# Mutations at the interface of a minibinder and an Hsp90 activator homolog

Target sequence: MADIKKKVIVDTDSEKTFRVFLQDLGNWWPKAYTWSQDQLVALKVNPIVNGFFTEIGPYGFQSDWGRITKIDDNSITFYWQIGPSRAPEPNPERASEVEISFNNENGYTKILLEHRNFSKHGTEGDTYEEMMASSEGWDYILATFVEYLLTKAP

Starting binder sequence: MEKEIEELPKVLSEFNKYAREYTRSVINEEKFEISGDEYEEIAEKLKKKIEELLEKIKDENKDLYKIVSLQVEVSYDMFLWYFNYYKK

The two are predicted to dock like this:
Amino acid sequence: MADIKKKVIVDTDSEKTFRVFLQDLGNWWPKAYTWSQDQLVALKVNPIVNGFFTEIGPYGFQSDWGRITKIDDNSITFYWQIGPSRAPEPNPERASEVEISFNNENGYTKILLEHRNFSKHGTEGDTYEEMMASSEGWDYILATFVEYLLTKAP
Amino acid sequence: MEKEIEELPKVLSEFNKYAREYTRSVINEEKFEISGDEYEEIAEKLKKKIEELLEKIKDENKDLYKIVSLQVEVSYDMFLWYFNYYKK
Repeated sequence: MADIKKKVIVDTDSEKTFRVFLQDLGNWWPKAYTWSQDQLVALKVNPIVNGFFTEIGPYGFQSDWGRITKIDDNSITFYWQIGPSRAPEPNPERASEVEISFNNENGYTKILLEHRNFSKHGTEGDTYEEMMASSEGWDYILATFVEYLLTKAP
Repeated sequence: MEKEIEELPKVLSEFNKYAREYTRSVINEEKFEISGDEYEEIAEKLKKKIEELLEKIKDENKDLYKIVSLQVEVSYDMFLWYFNYYKK
């Protein structure tokens, strides 16, 4: 089972790019890729080790996508705790792992995403990896971020 | 019908609150406000109430039915896993 590795280059400095990525998550993440869909209220990140990415929906709904295991000035690593059926995966030993880094390169930012350990999701891990690696997975998600970032003032 | 539509958000909010509180208390190793068995009993009662209300609106508000059903499934699955894990 291969890891997913994606690279995107943007014309925004790395500090702003990382900040916008986390602080504006609910503004740019595709709503169709949430449990709440069009009724999404917010996506929140508590940017500390053991903090969570949390989906907030109507009627008091709150459920976590994953727990942060490492964070520094230019990168974040977290468990991906959403299983192949899109059900929540509360057991971290059955979660895959995502690492995203925001690297300054001659005035641009190189965003590197790695999603690994899909075998932790069980027998459907290979199929899940193939879906997330496809044009409809991380490529699409990162493209929506890039489009959103273009709407932000320099 | 109007009573069910007005009541459902209130019951959902309470259900989501209890399921979330338990889950977060387990994750953060925090002191529970009430016992785990009490959380489970309350969550079960609220879930059943929600299911009763859903059946009454199923044909008249399919969009609300779908959203609520998914929320209950996600929230209860999260709650139940932590409850059974720590009950061991």

The target was an Activator of Hsp90 ATPase homolog 1-like protein from Bacteroidota, and the binder was an 88-residue helical miniprotein. Binder helix 1 ran from the target's Tyr59 loop across strands carrying Phe61, Gln62, Asp64 and Phe52. Helix 3 lay against target Trp35, Pro58 and Phe61 and reached a loop containing Pro88, Pro90 and Asn91.

All structures, and every gain, loss or lack of effect, were estimated by computation rather than measured. Each design was compared with the baseline, the best design up to that point.

## Helix 1, the strands and the Tyr59 loop

N16D, in helix 1, ranked far lower than the starting design. Binder Asn16 had hydrogen-bonded to the backbone of target Tyr59 and rested against Gly60 and Phe61. Asp16 lay against Gln62 instead, and the binder shifted, losing some helix 3 packing. Aspartate lacks the hydrogen-bond donor of an amide, which may explain the lost backbone interaction.

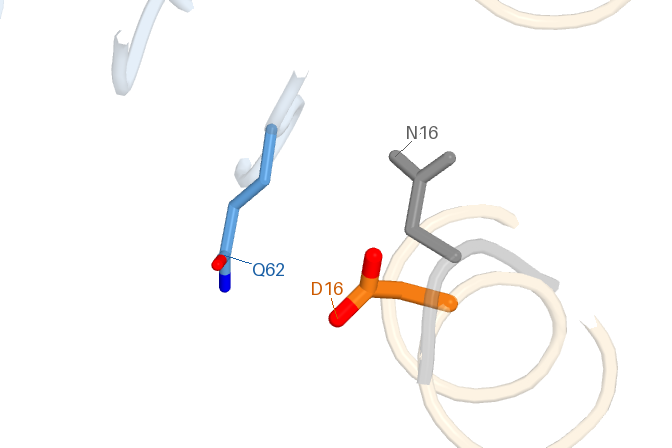
N16D near target Gln62, with the old binder laid onto the new pose, the old side chain in gray, the new in orange and the target in blue. These views use one predicted model apiece and draw its polar contacts as dashes; the discussion ignores those that don't recur across predictions.

Together, R20K and R24E were predicted to be strongly deleterious. Both helix 1 arginines had formed salt bridges with target Asp64, while Arg20 also touched Gln62 and Arg24 touched Phe52. The model could not place the mutant reliably on the target. Repulsion between Glu24 and Asp64 was a plausible cause, but the two mutations were not separated.

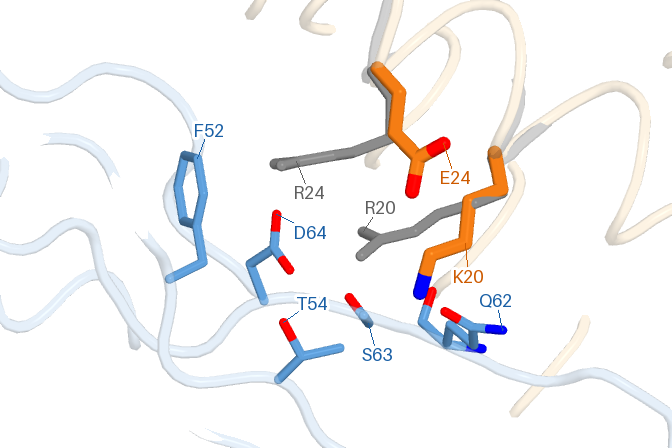
R20K and R24E laid onto the earlier pose, beside target Phe52, Gln62 and Asp64.

The design with P9K and S13R ranked higher and became the baseline. Binder Lys9 kept the contact that proline had made with target Tyr59, and Arg13 packed against that tyrosine, which the short serine had only grazed. Long side chains can cover an aromatic ring, and removing proline may have steadied helix 1, although neither mutation could be credited alone.

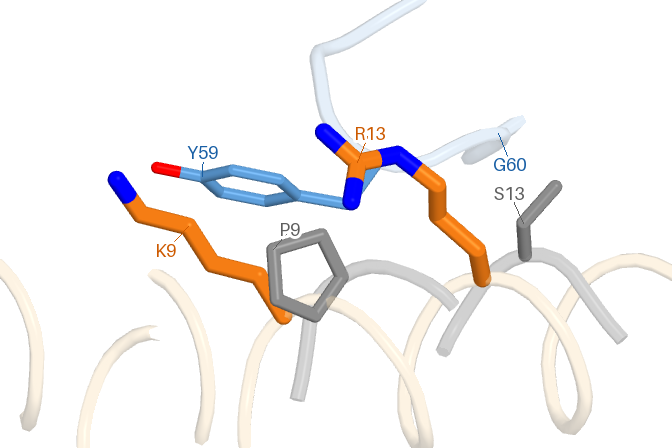
P9K and S13R beside target Tyr59 and Gly60.

Combining K9R with R24G made the binder much less likely to bind, by the model. Arg9 lay against target Tyr59 as lysine had, whereas Gly24 lost the salt bridge to Asp64 and made no lasting contact. Position 24 was therefore the likelier cause, especially as glycine also tends to destabilize helices.

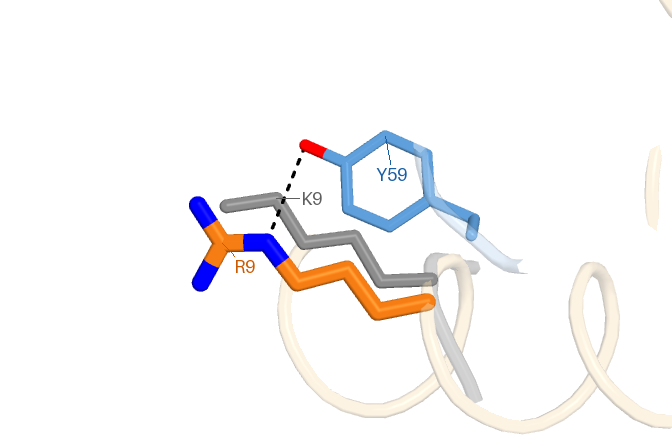
K9R beside target Tyr59.

## Helix 3 and the Pro90 loop

Y82K, near the end of helix 3, ranked far worse. Binder Tyr82 had rested on target Pro90, but lysine found no stable partner, and the distant salt bridge from binder Arg20 to Asp64 was also lost. Aromatic rings pair well with proline, and a flexible, charged chain probably could not supply the same surface.

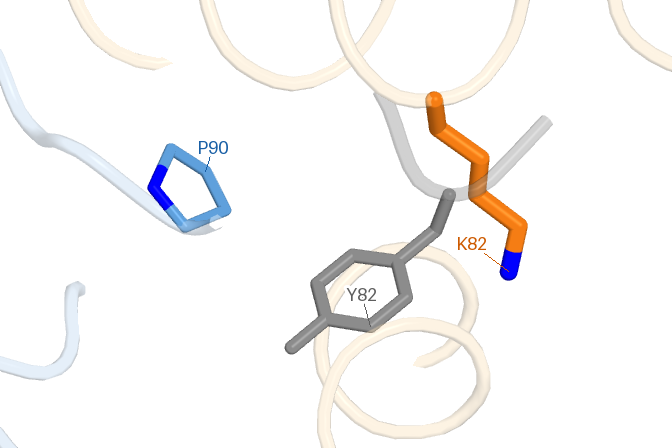
Y82K beside target Pro90.

At the neighboring position, W81T was predicted to be highly deleterious. Binder Trp81 had covered target Pro90 and Asn91, whereas threonine reached only Pro90. Binder Tyr85 picked up a contact with Asn91, but this apparently did not make up for exchanging a broad ring for a small, branched side chain.

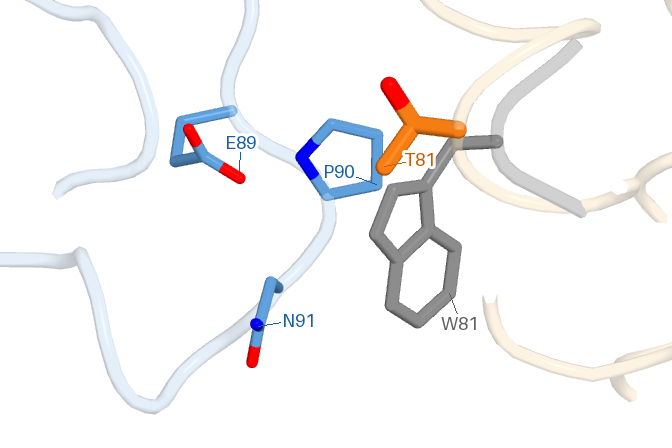
W81T beside target Glu89, Pro90 and Asn91.

## The central strand and Trp35

R20N, in helix 1, left the ranking about the same and was not retained. Binder Arg20 had packed against target Gln62 and paired with Asp64, while Asn20 hydrogen-bonded to the backbone of Gly60. Binder Leu64 also lost touch with Tyr59. The new bond may have offset these losses, suggesting that position 20 did not require a positive charge.

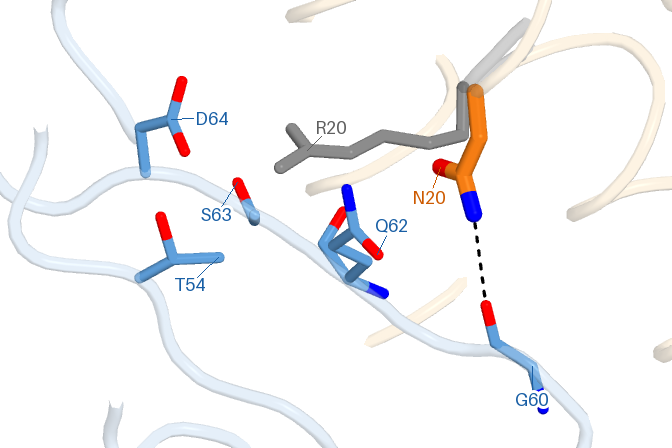
R20N among target Gly60, Gln62 and Asp64.

Q71L, in helix 3, was predicted to be beneficial and was carried forward. Binder Gln71 had hydrogen-bonded to the backbone of target Pro58 and touched Phe61. Leucine gave up that bond but fitted against Trp35, Pro58 and Phe61, and binder Ile67 moved from Gln39 to Ser36. This cluster of rings appeared to favor nonpolar packing over a polar amide.

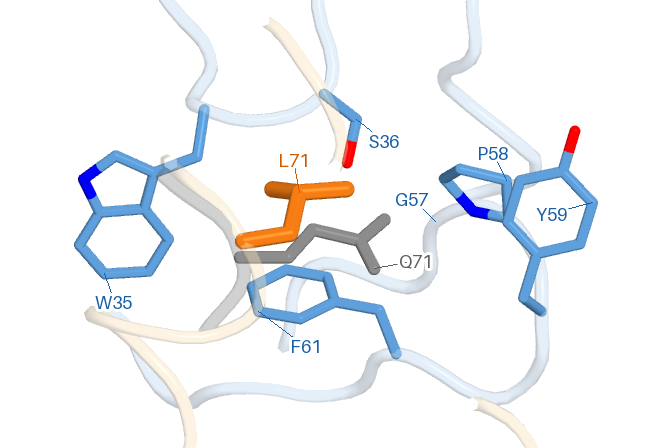
Q71L among target Trp35, Pro58 and Phe61.

On this baseline, N16D ranked about level and was not kept. Binder Asp16 again lost the bond to the target Tyr59 backbone, but now held on to Phe61 and hydrogen-bonded to Gln62. The binder shifted, bringing its Ile5 and Leu8 onto Tyr59 while Arg13 left it and some helix 3 packing was lost. The new contacts may have compensated, and the contrast with the first design indicated that the cost of N16D depended on the surrounding sequence.

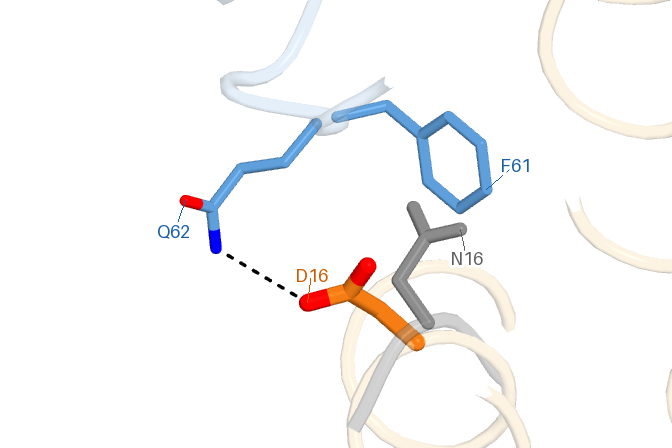
N16D beside target Phe61 and Gln62, with the old binder laid onto the new pose.

The helix 3 mutation M78L was predicted to be neutral, so methionine stayed. Binder Leu78 preserved the packing against target Pro88 and Pro90 and added Ser63. Either nonpolar side chain seemed adequate beside the prolines, and the extra contact brought no clear gain.

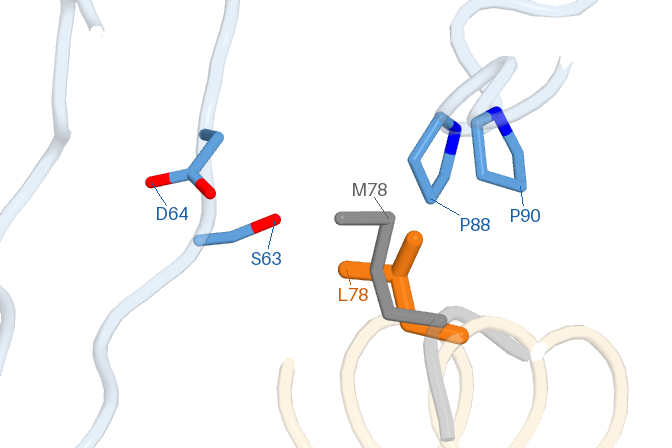
M78L among target Ser63, Pro88 and Pro90.

With I67L and L71Y, the design ranked far lower. Binder Tyr71 touched target Phe61 and Ser63, giving up Trp35 and Pro58, while position 67 moved from Ser36 onto those two residues. The binder was displaced, and its Arg13 and Asn16 lost their interactions with Tyr59. Tyrosine may have been too bulky for the space that Leu71 had filled, though this design alone could not assign the cause.

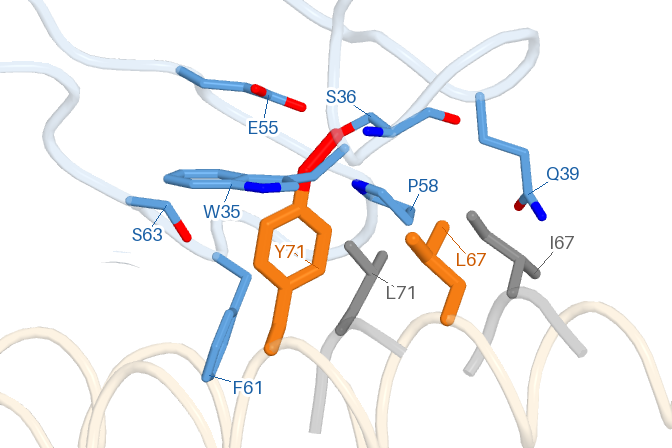
I67L and L71Y among target Trp35, Ser36, Pro58, Phe61 and Ser63.

Pairing R24Y with L71W was predicted to be strongly deleterious. Binder Tyr24 lay against target Phe52 and replaced the Asp64 salt bridge with a hydrogen bond. Trp71 retained only Phe61 of leucine's partners, and the binder again moved, losing the Arg13 packing and Asn16 bond at Tyr59. The resemblance to the preceding design pointed to excess bulk at position 71, but the lost charge at position 24 could also have contributed.

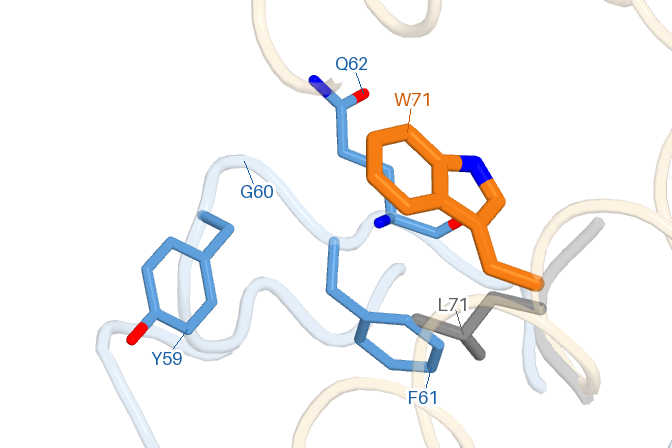
L71W near target Tyr59, Gly60, Phe61 and Gln62, with the old binder laid onto the new pose.

## Along helix 3, from Pro90 to Gln39

The model rated the S75I and W81E design much less likely to bind. Binder Ile75 packed against target Phe61, which serine had scarcely reached. Glu81 kept Pro90, lost Asn91 and formed a salt bridge with Arg94, but it also sat near the negative charge of target Glu89. In helix 1, Arg13 and Asn16 lost their hold on Tyr59. Removal of the ring, as in W81T, and charge repulsion were plausible causes, although S75I was never tested alone.

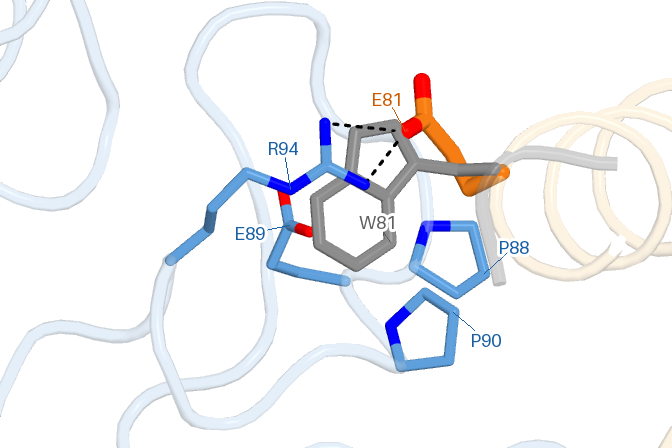
W81E near target Glu89, Pro90 and Arg94, with the old binder laid onto the new pose.

I67L by itself ranked better and joined the baseline. Binder Ile67 had touched target Ser36, and leucine reached both Ser36 and Gln39. Leucine branches farther from the backbone and generally suits helices better, either of which may have helped. The result also suggested that the earlier I67L and L71Y design had suffered from the tyrosine or from the combination.

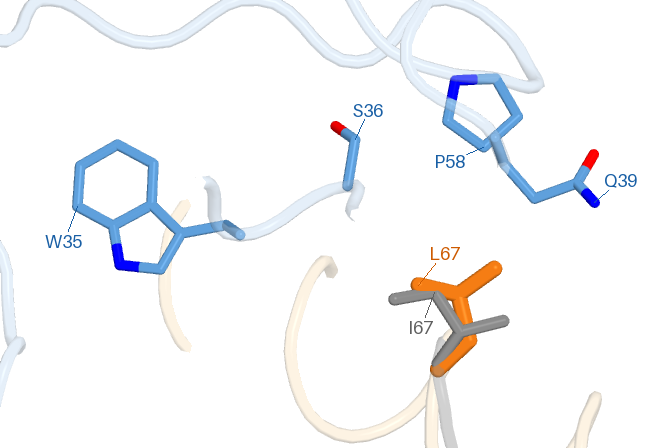
I67L among target Trp35, Ser36, Gln39 and Pro58.

M78Q made little difference to the ranking and was not adopted. Binder Gln78 lost target Pro88 but kept Pro90, and it hydrogen-bonded to Ser63 and the backbone of Asp64. Binder Ser75 also came against Phe61. Lying between prolines and polar strand groups, position 78 appeared able to trade packing for hydrogen bonds.

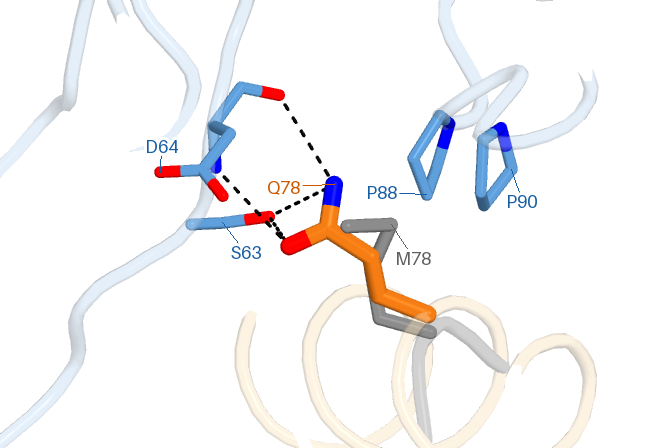
M78Q among target Ser63, Asp64, Pro88 and Pro90.

## The strand face and its flanking loops

R20N, introduced into the updated baseline, was again predicted to be neutral, and arginine remained. Binder Arg20 had been hydrogen-bonded to target Gln62 and paired with Asp64. Asn20 lost both bonds but stayed against Gln62 and bonded to the Gly60 backbone, while binder Leu64 once more left Tyr59. The two polar arrangements seemed roughly equivalent.

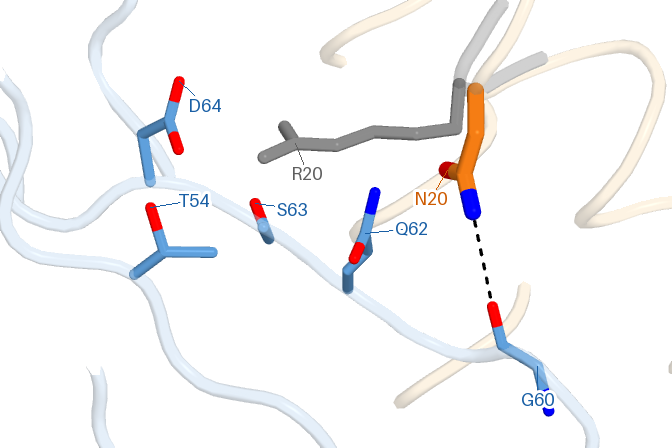
R20N beside target Gly60, Gln62 and Asp64.

The double mutation E41A and V74A ranked far worse. Binder position 41, in helix 2, had no persistent target contact before or after. In helix 3, Val74 had sat among target Trp35, Phe61 and Pro88, and alanine no longer reached Trp35, although binder Ser75 gained a contact with Phe61. Poorer filling of this nonpolar site was the likelier explanation, but an effect of E41A on the binder's own fold could not be excluded.

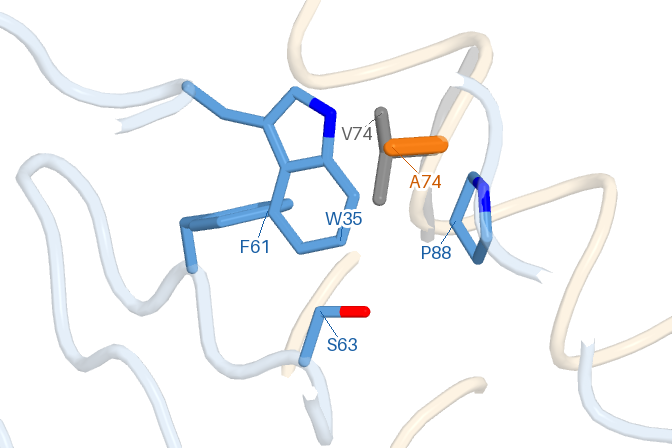
V74A among target Trp35, Phe61 and Pro88.

With W81Y, the binder was about as likely to bind as the baseline, by the model, and tryptophan was retained. Binder Tyr81 covered target Pro90 and Asn91 just as Trp81 had. Set beside the threonine and glutamate designs, this suggested that the loop favored an aromatic ring without requiring tryptophan specifically.

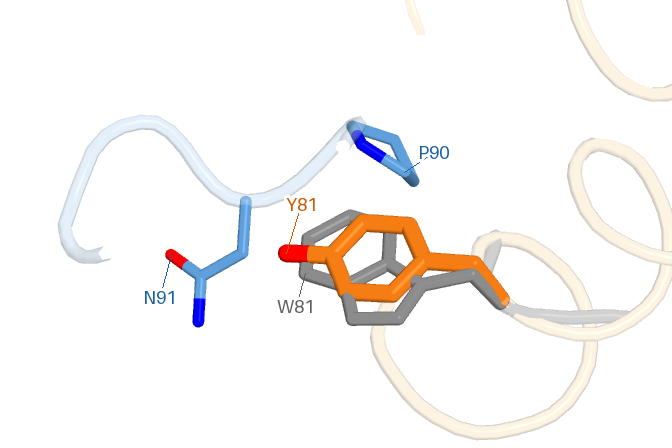
W81Y beside target Pro90 and Asn91.

## The whole interface

The best design carried P9K, S13R, I67L and Q71L. It ranked far higher than the starting binder, and its interface was predicted with confidence.

Final binder sequence: MEKEIEELKKVLREFNKYAREYTRSVINEEKFEISGDEYEEIAEKLKKKIEELLEKIKDENKDLYKLVSLLVEVSYDMFLWYFNYYKK

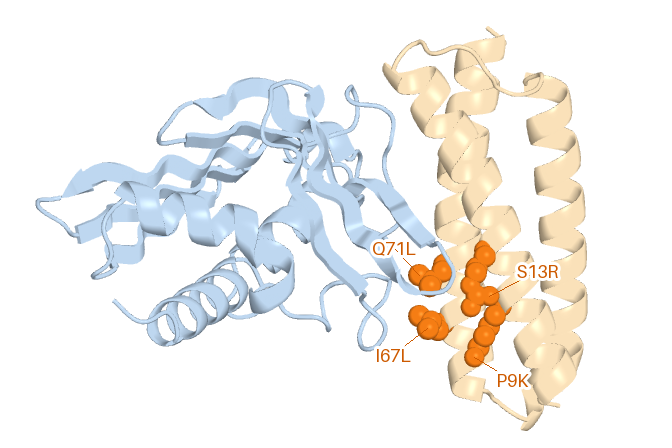
The final complex, with the target in pale blue, the binder in pale orange and the side chains that differ from the start as orange spheres.

On binder helix 1, the predictions favored long side chains around target Tyr59, supplied by Lys9, Leu12 and Arg13 and joined by Leu64 from helix 3. Asn16, bonded to the backbone of that loop, was a safer choice than aspartate. Arg24 paired with target Asp64 and, with Ile27, covered Phe52. Every design that replaced Arg24 ranked far lower, although each carried a second mutation. Position 20 accepted either arginine or asparagine.

On helix 3, the predictions favored medium-sized aliphatic residues in the middle: Leu67 against target Ser36 and Gln39, Leu70 against Trp35, and Leu71 and Val74 against Trp35 and Phe61. Position 78 tolerated methionine, leucine or glutamine. At the target's Pro90 loop, they favored aromatic rings, with tryptophan or tyrosine at binder position 81 and tyrosine at 82. They argued against threonine at 81 and lysine at 82 and, on the less direct evidence of paired mutations, against bulky rings at 71, alanine at 74 and acidic side chains near target Asp64 or Glu89.